The binder, a nanobody, covered a mostly helical surface in the C-terminal part of a carboxymuconolactone decarboxylase-like domain-containing protein from Alphaproteobacteria. This surface mixed charged side chains with alanine and leucine, and ran into a proline-rich tail.

Target sequence: MAESPRDKGLALFAEIYGEDMARTTREHMESNTAFGAKQTEWTIDFAFGEVWSRDGLERKMRSCAVLGMLIASRAYDEIVYHTRMGLKNGLTRQELEEIFYSAIPYAGFPAAQSAKKAMLEAFAQIDAETARSQPPPR

Starting nanobody: QLQLVESGGGLVQAGGSLRLSCTASGSIDAAGWFRQGPGKEREFVAYISMNEPFTYYADSVKGRFTISRDNAKNTLYLQMNSLKSEDTAVYYCAAKRNEYSDDWDVWGKGTRVTVSS

Here is the predicted structure of the unmutated complex.
């Protein structure tokens, strides 16, 4: 049986962000009438379910392409988000630095500088979350 | 071997201020402050890059706390203003030797901050 775009999208979302977040997102989508509610539905159904779920390009490589476009568009919050997603899709921090460097000649120094800040913010978020699981020294 | 030594903790009344210091015994790329209150999980407070003009704060402390550094002294600081009783915790300094690492390499032993009402 073929999965719906919603099913594929939620499955991929769960793989990246965890089952609890995916369940919460589904429940929210089903009851949400707030301003812009359709954006979340289309993000799950179309971006994740129809585009990211395609097997014609590895997710790591797709993350590189997406980051390049977001950097050129100067979409700061999306660069933060997709830096984290890129790491989940197999990018390393060193590879993310190379994407930032690649943006300098092709998106310009100001756009690349903003991307560096967004990537550093994403790393700080991860480092803050990771340290919660590490015991302090006695 | 890399060591971190915190200082500056103590007892302060609500609304007051304290400044914490953390001195590293060797080169570090990034550092931060974490805290653990009574009966709570350890939580992030503030982050500073030692190589770039970049800082990052937990929402609960934005506007009240400022992290800074003095690279010549291999020291970072946490200026804590407008302190509240919920800021009571043991504060830990942590550092990364390599900014590309996923883990904090070294932790201080902590300094206690008590905010009395």
């Amino acid at each position: 049986m073929a999965e719906s775009p919603r099913d594929k999208g939620l499955a991929l979302f769960a793989e990246i962000y965890g089952e609890d977040m995916a369940r919460t997102t589904r429940e929210h989508m089903e009851s949400n009438t707030a301003f812009g509610a359709k954006q979340t539905e289309w993000t799950i159904d179309f971006a994740f379910g129809e585009v990211w779920s395609r097997d014609g390009l590895e997710r790591k490589m797709r993350s590189c392409a997406v980051l390049g476009m977001l950097i050129a568009s100067r979409a700061y919050d999306e660069i933060v988000y997709h830096t984290r997603m890129g790491l989940k899709n197999g990018l390393t921090r060193q590879e993310l630095e190379e994407i930032f460097y690649s943006a300098i000649p092709y998106a310009g120094f100001p756009a690349a500088q903003s991307a560096k800040k967004a990537m550093l913010e994403a790393f700080a978020q991860i480092d803050a979350e990771t340290a919660r699981s590490q015991p302090p020294p006695r | 071997q890399l060591q971190l030594v915190e200082s500056g903790g103590g007892l302060v009344q609500a609304g007051g201020s304290l400044r914490l210091s953390c001195t590293a015994s060797g080169s570090i790329d990034a550092a931060g402050w974490f805290r653990q209150g009574p009966g709570k999980e350890r939580e992030f407070v503030a982050y500073i890059s030692m190589n770039e003009p970049f800082t990052y704060y937990a929402d609960s402390v934005k506007g009240r706390f400022t992290i800074s550094r003095d690279n010549a002294k291999n020291t970072l600081y946490l200026q804590m203003n407008s302190l509240k009783s919920e800021d009571t915790a043991v504060y830990y300094c942590a550092a990364k030797r390599n900014e590309y690492s996923d883990d904090w390499d070294v932790w201080g032993k902590g300094t206690r901050v008590t905010v009395s009402s």

All structures and effects came from computational prediction, and nothing was measured in the laboratory. Residues were numbered sequentially along each chain, not by an antibody scheme. Each mutation was made in the parent sequence, meaning the best design up to that point.

## Design 1: K96R

Lys96, in the binder's CDR3 loop, formed a salt bridge with target Asp127 and lay near the like-charged target Arg93. With arginine in its place, predicted affinity decreased sharply, and the mutation was dropped. The complex could not be modelled reliably. Since the charge was preserved, the broader guanidinium group may have fitted poorly.

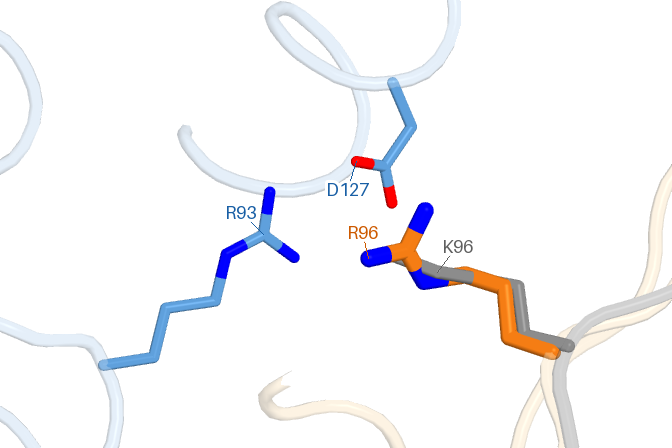
K96R beside target Arg93 and Asp127, with the old side chain in gray, the new one in orange and target residues in blue. Only one of the repeated predictions is pictured each time, with dashes for its possible hydrogen bonds; the description keeps to bonds found in a majority of the models.

## Design 2: E99I

This mutation replaced CDR3 Glu99, which sat close to another acid, target Glu97. Computed binding went up, and E99I entered the parent sequence. The backbones of binder Ile99 and Ser101 now hydrogen-bonded to target Arg93, and binder Phe54 gained contact with target Lys117. Relief of charge repulsion probably let the loop settle against the target.

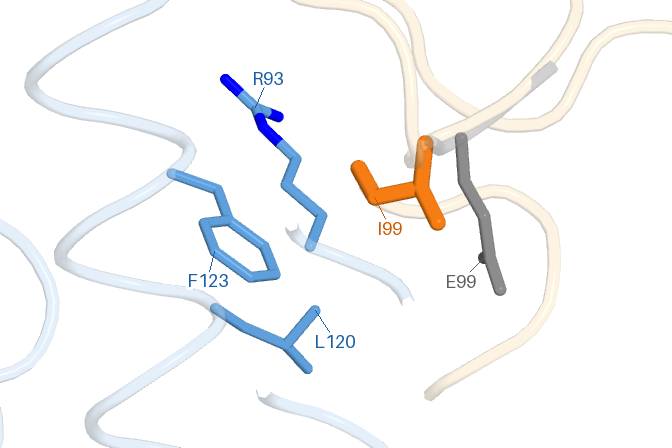
E99I with target Arg93, Leu120 and Phe123.

## Design 3: Y47Q

Binder Tyr47, at the start of CDR2, rested against target Ala124 and Asp127. The glutamine variant was expected to be a weaker binder and was not kept. Gln47 still touched Ala124 and hydrogen-bonded to Asp127, but the Phe54 and Ser101 contacts gained with E99I disappeared. The new hydrogen bond apparently did not make up for the aromatic ring.

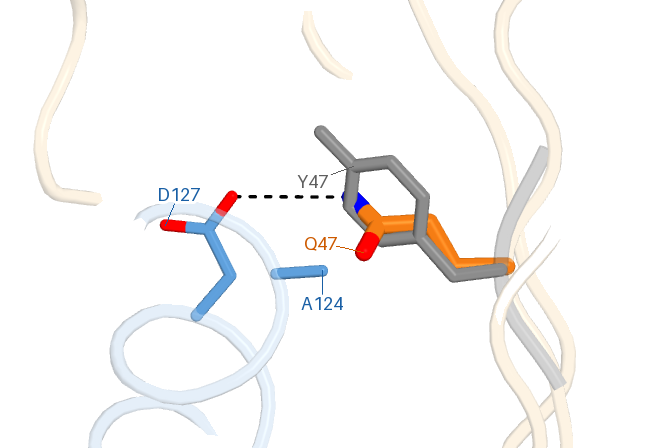
Y47Q with target Ala124 and Asp127.

## Design 4: Y47D

The same tyrosine, lying over target Ala124 and Asp127, was changed to aspartate. Computed binding went down steeply, so Tyr47 stayed. No dependable binding arrangement emerged. A likely explanation was that aspartate both removed the ring and brought a negative charge near Asp127.

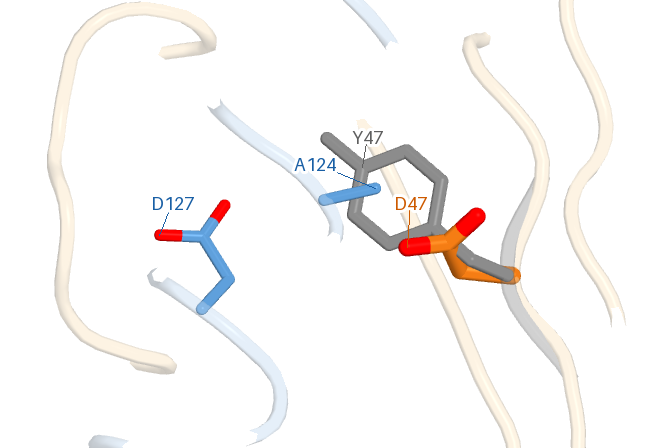
Y47D laid onto the parent's pose, with target Ala124 and Asp127.

## Design 5: Y100G

Glycine replaced CDR3 Tyr100, which lay across target Arg93, Gln94 and Glu97 and hydrogen-bonded to Glu97. The mutation was predicted to be very harmful and was discarded. Gly100 only grazed Arg93, and the nanobody shifted, gaining contacts with the target's tail but losing the salt bridges from binder Glu41 to target Arg132 and from binder Glu52 to target Lys116. The tyrosine probably anchored the overall orientation, and glycine may also have loosened the loop.

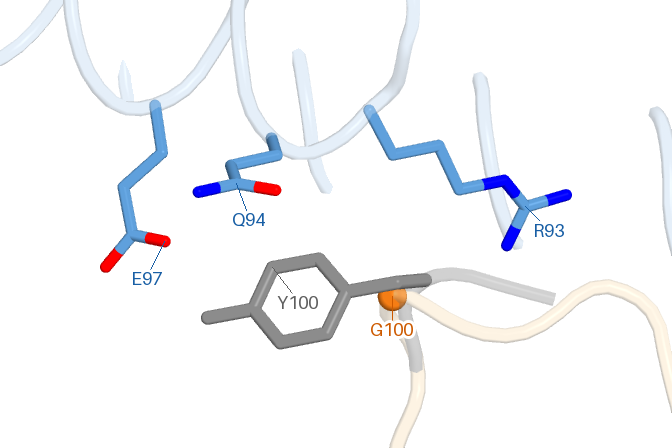
Y100G with target Arg93, Gln94 and Glu97.

## Design 6: Y47N

Asparagine took the place of binder Tyr47 opposite target Ala124 and Asp127. Predicted affinity decreased, leaving the parent sequence unchanged. Asn47 scarcely reached either residue, and the losses elsewhere included the contact of binder Tyr56 with target Glu121. Together with glutamine and aspartate, this suggested that smaller polar groups could not cover the helix as the ring did.

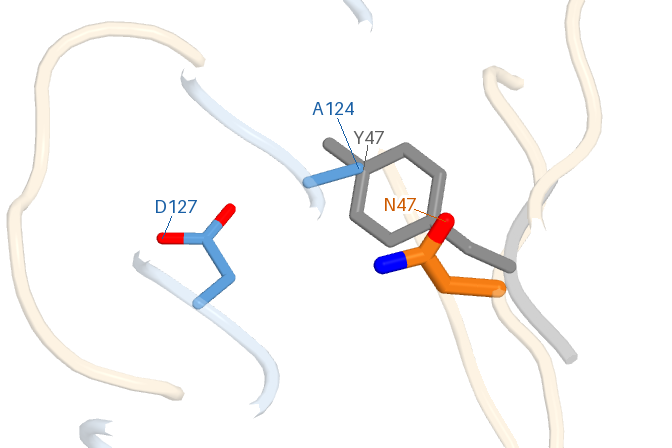
Y47N with target Ala124 and Asp127.

## Design 7: F54M

CDR2 Phe54, which leaned on target Lys117, Leu120 and Glu121, became methionine. Computed binding was about the same, and the parent sequence kept phenylalanine. Met54 contacted target Leu120 and Ala124, so a flexible hydrophobic chain seemed able to stand in for this ring.

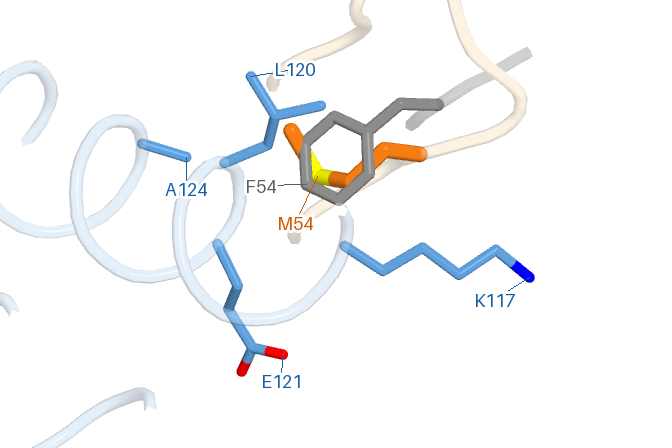
F54M with target Lys117, Leu120, Glu121 and Ala124.

## Design 8: S101M

CDR3 Ser101 hydrogen-bonded to target Arg93 through its backbone. Methionine here was predicted to be harmless, but offered no gain and was not adopted. Met101 only brushed target Arg93 and Asp127, and the hydrogen bond was gone, implying that it had contributed little.

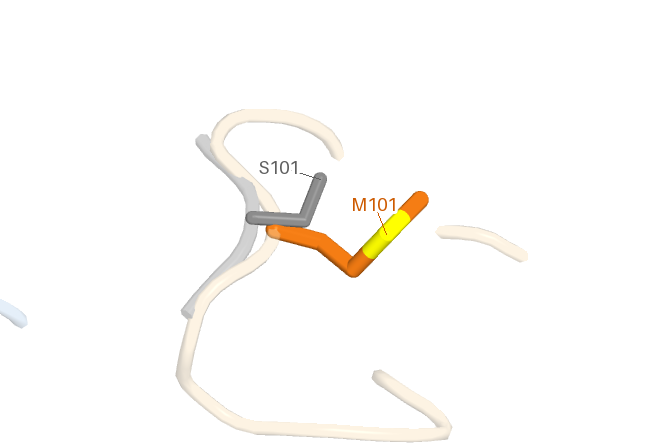
S101M, with no target residue close enough to be drawn.

## Design 9: K96Y

Tyrosine was substituted for binder Lys96, the salt-bridge partner of target Asp127. This design was expected to be a much weaker binder and was set aside. It could not be placed on the target with confidence. Loss of charge may have mattered, but the arginine result suggested that the site also disfavored bulkier end groups.

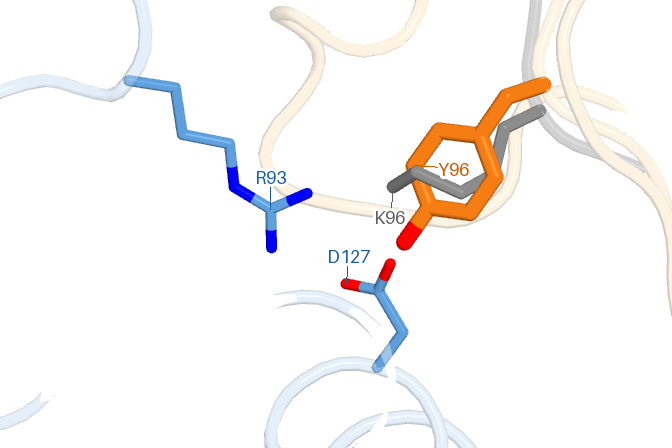
K96Y with target Arg93 and Asp127.

## Design 10: D103P

CDR3 Asp103, in only marginal contact with target Thr130 and Gln134, was changed to proline. Computed binding went down, and aspartate was retained. Pro103 just reached Gln134, while the neighboring binder Asp102 came close to the like-charged target Asp127. The Phe54 and Ser101 contacts gained with E99I were also lost. Proline's restricted backbone may have bent the loop unfavorably.

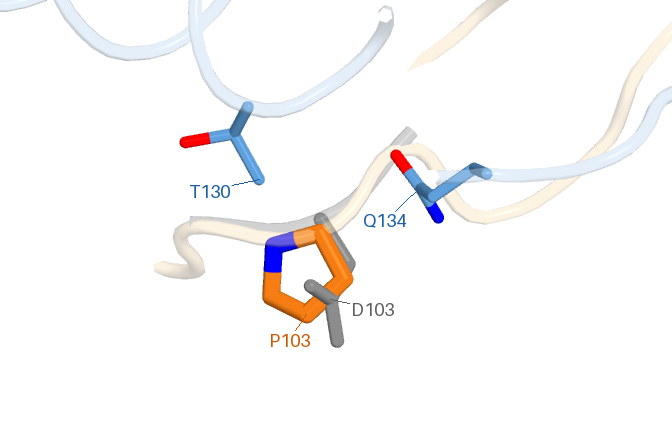
D103P with target Thr130 and Gln134.

## Design 11: F54R

Arginine replaced binder Phe54 over target Lys117, Leu120 and Glu121. The decrease in predicted affinity was large, and the mutation was rejected. There was no trustworthy model from which to read new contacts. Because methionine had been tolerated, the likely problem was a positive charge on a hydrophobic patch beside target Lys116 and Lys117.

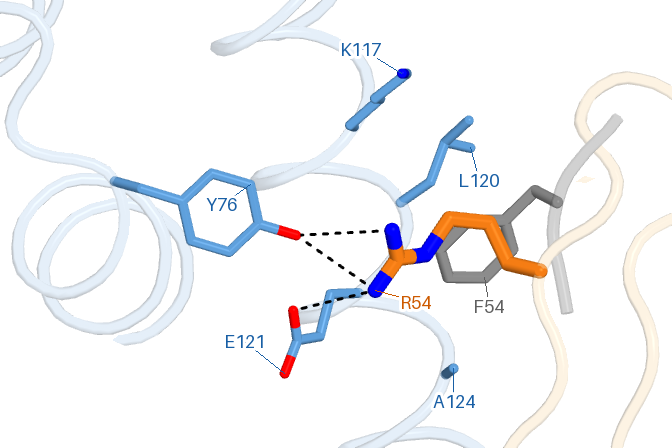
F54R with target Tyr76, Lys117, Leu120, Glu121 and Ala124.

## Design 12: W104H

CDR3 Trp104 lay against target Asp127 and Ala131 and hydrogen-bonded to the Asp127 backbone. Exchanging it for histidine was predicted to be harmful, so tryptophan stayed. His104 lost these interactions and made only a glancing contact with target Gln134. Its smaller ring presumably could not reach the helix as the indole had.

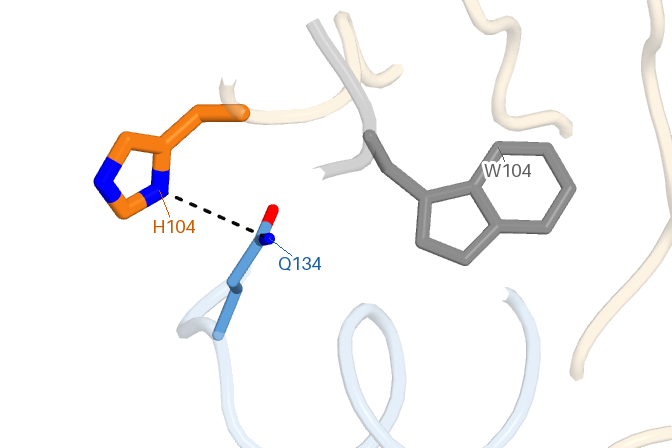
W104H with target Gln134, the old binder laid onto the new pose.

## Design 13: D103T

Binder Asp103, at the rim of the interface by target Thr130 and Gln134, became threonine. Predicted affinity was essentially unchanged, and the parent sequence stood. Thr103 lightly touched Gln134. The acid thus seemed dispensable, which supported a backbone explanation for the proline result.

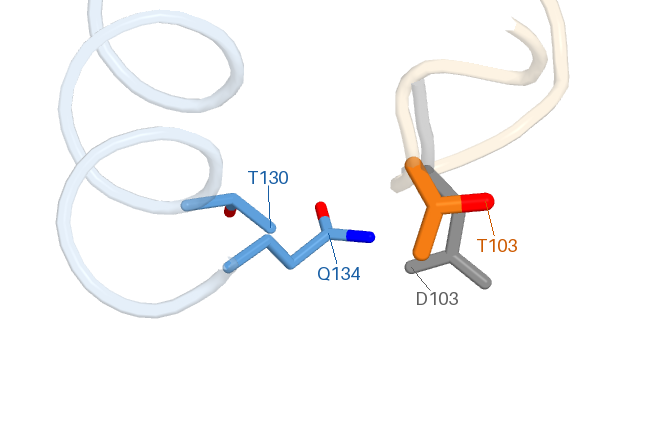
D103T with target Thr130 and Gln134.

## Design 14: S101Q

Glutamine replaced binder Ser101, whose backbone bonded to target Arg93. Computed binding held steady, and the mutation was not carried forward. Like methionine, Gln101 merely skimmed target Arg93 and Asp127, consistent with a side chain lying largely outside the interface.

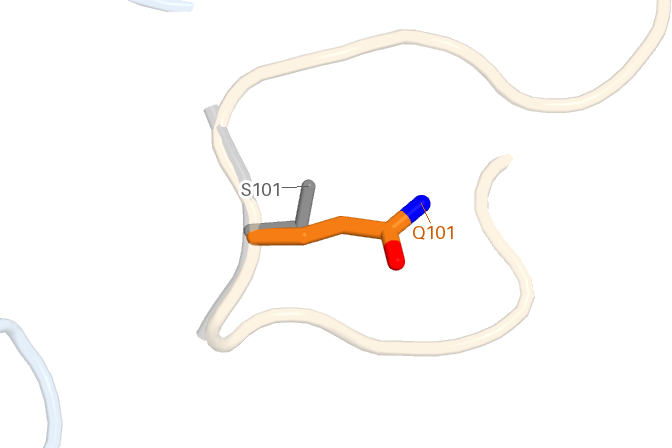
S101Q, with no target residue near enough to be shown.

## Design 15: S49L

CDR2 Ser49, which had no consistent contact with the target, was changed to leucine. Predicted affinity increased, and S49L joined E99I in the parent sequence. Leu49 reached target Leu120, and binder Tyr47 gained a hydrogen bond to target Asp127. Binder Glu41 lost its salt bridge to target Arg132, and binder Ser101 its bond to target Arg93. The added hydrophobic contact probably outweighed these losses.

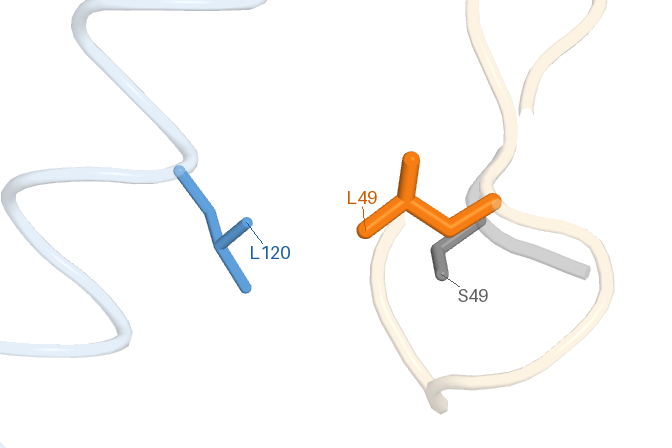
S49L with target Leu120.

## Design 16: N98S

Serine replaced CDR3 Asn98, which made no lasting contact with the target. The mutation was predicted to be harmless but no improvement, and was not kept. Ser98 did not engage the target either, which probably explained the lack of effect.

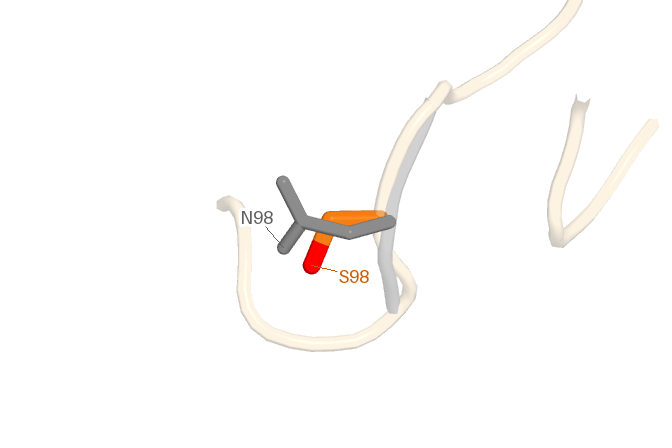
N98S, with no target residue within drawing range.

## Final design and interface preferences

The best design carried E99I+S49L. Its interface was modelled with confidence, and it was expected to be a much stronger binder than the starting nanobody.

Final sequence: QLQLVESGGGLVQAGGSLRLSCTASGSIDAAGWFRQGPGKEREFVAYILMNEPFTYYADSVKGRFTISRDNAKNTLYLQMNSLKSEDTAVYYCAAKRNIYSDDWDVWGKGTRVTVSS

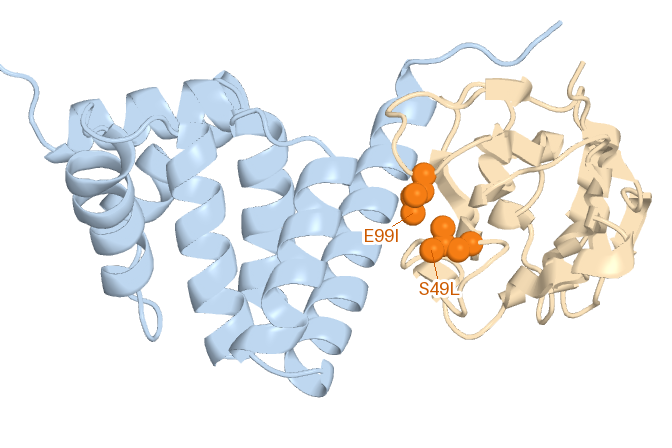
The whole final complex, with the target in pale blue, the binder in pale orange and the E99I+S49L side chains as orange spheres.

The predictions favored aromatic and hydrophobic side chains along the target helix from Leu120 to Ala131. On the binder, these were leucine at 49 and phenylalanine or methionine at 54 over target Leu120, tyrosine at 47 over target Ala124 and Asp127, and tryptophan at 104 over target Asp127 and Ala131. Binder Phe34, Phe44, Tyr56 and Trp107 extended this cover, although they were never mutated.

At the charged patch around target Arg93, Glu97 and Asp127, the predictions favored binder Lys96 for its salt bridge, Tyr100 for its ring and hydrogen bond, and isoleucine over glutamate at 99. In the final model, Ile99 also rested against target Phe123. Binder positions 98, 101 and 103 tolerated other side chains without gain.

To preserve computed binding, the changes to avoid in the binder were bulkier residues at 96, smaller ones at 47, 100 and 104, and proline at 103. The predictions also disfavored acids at 47 and 99 and arginine at 54, each of which would sit near a like charge on the target.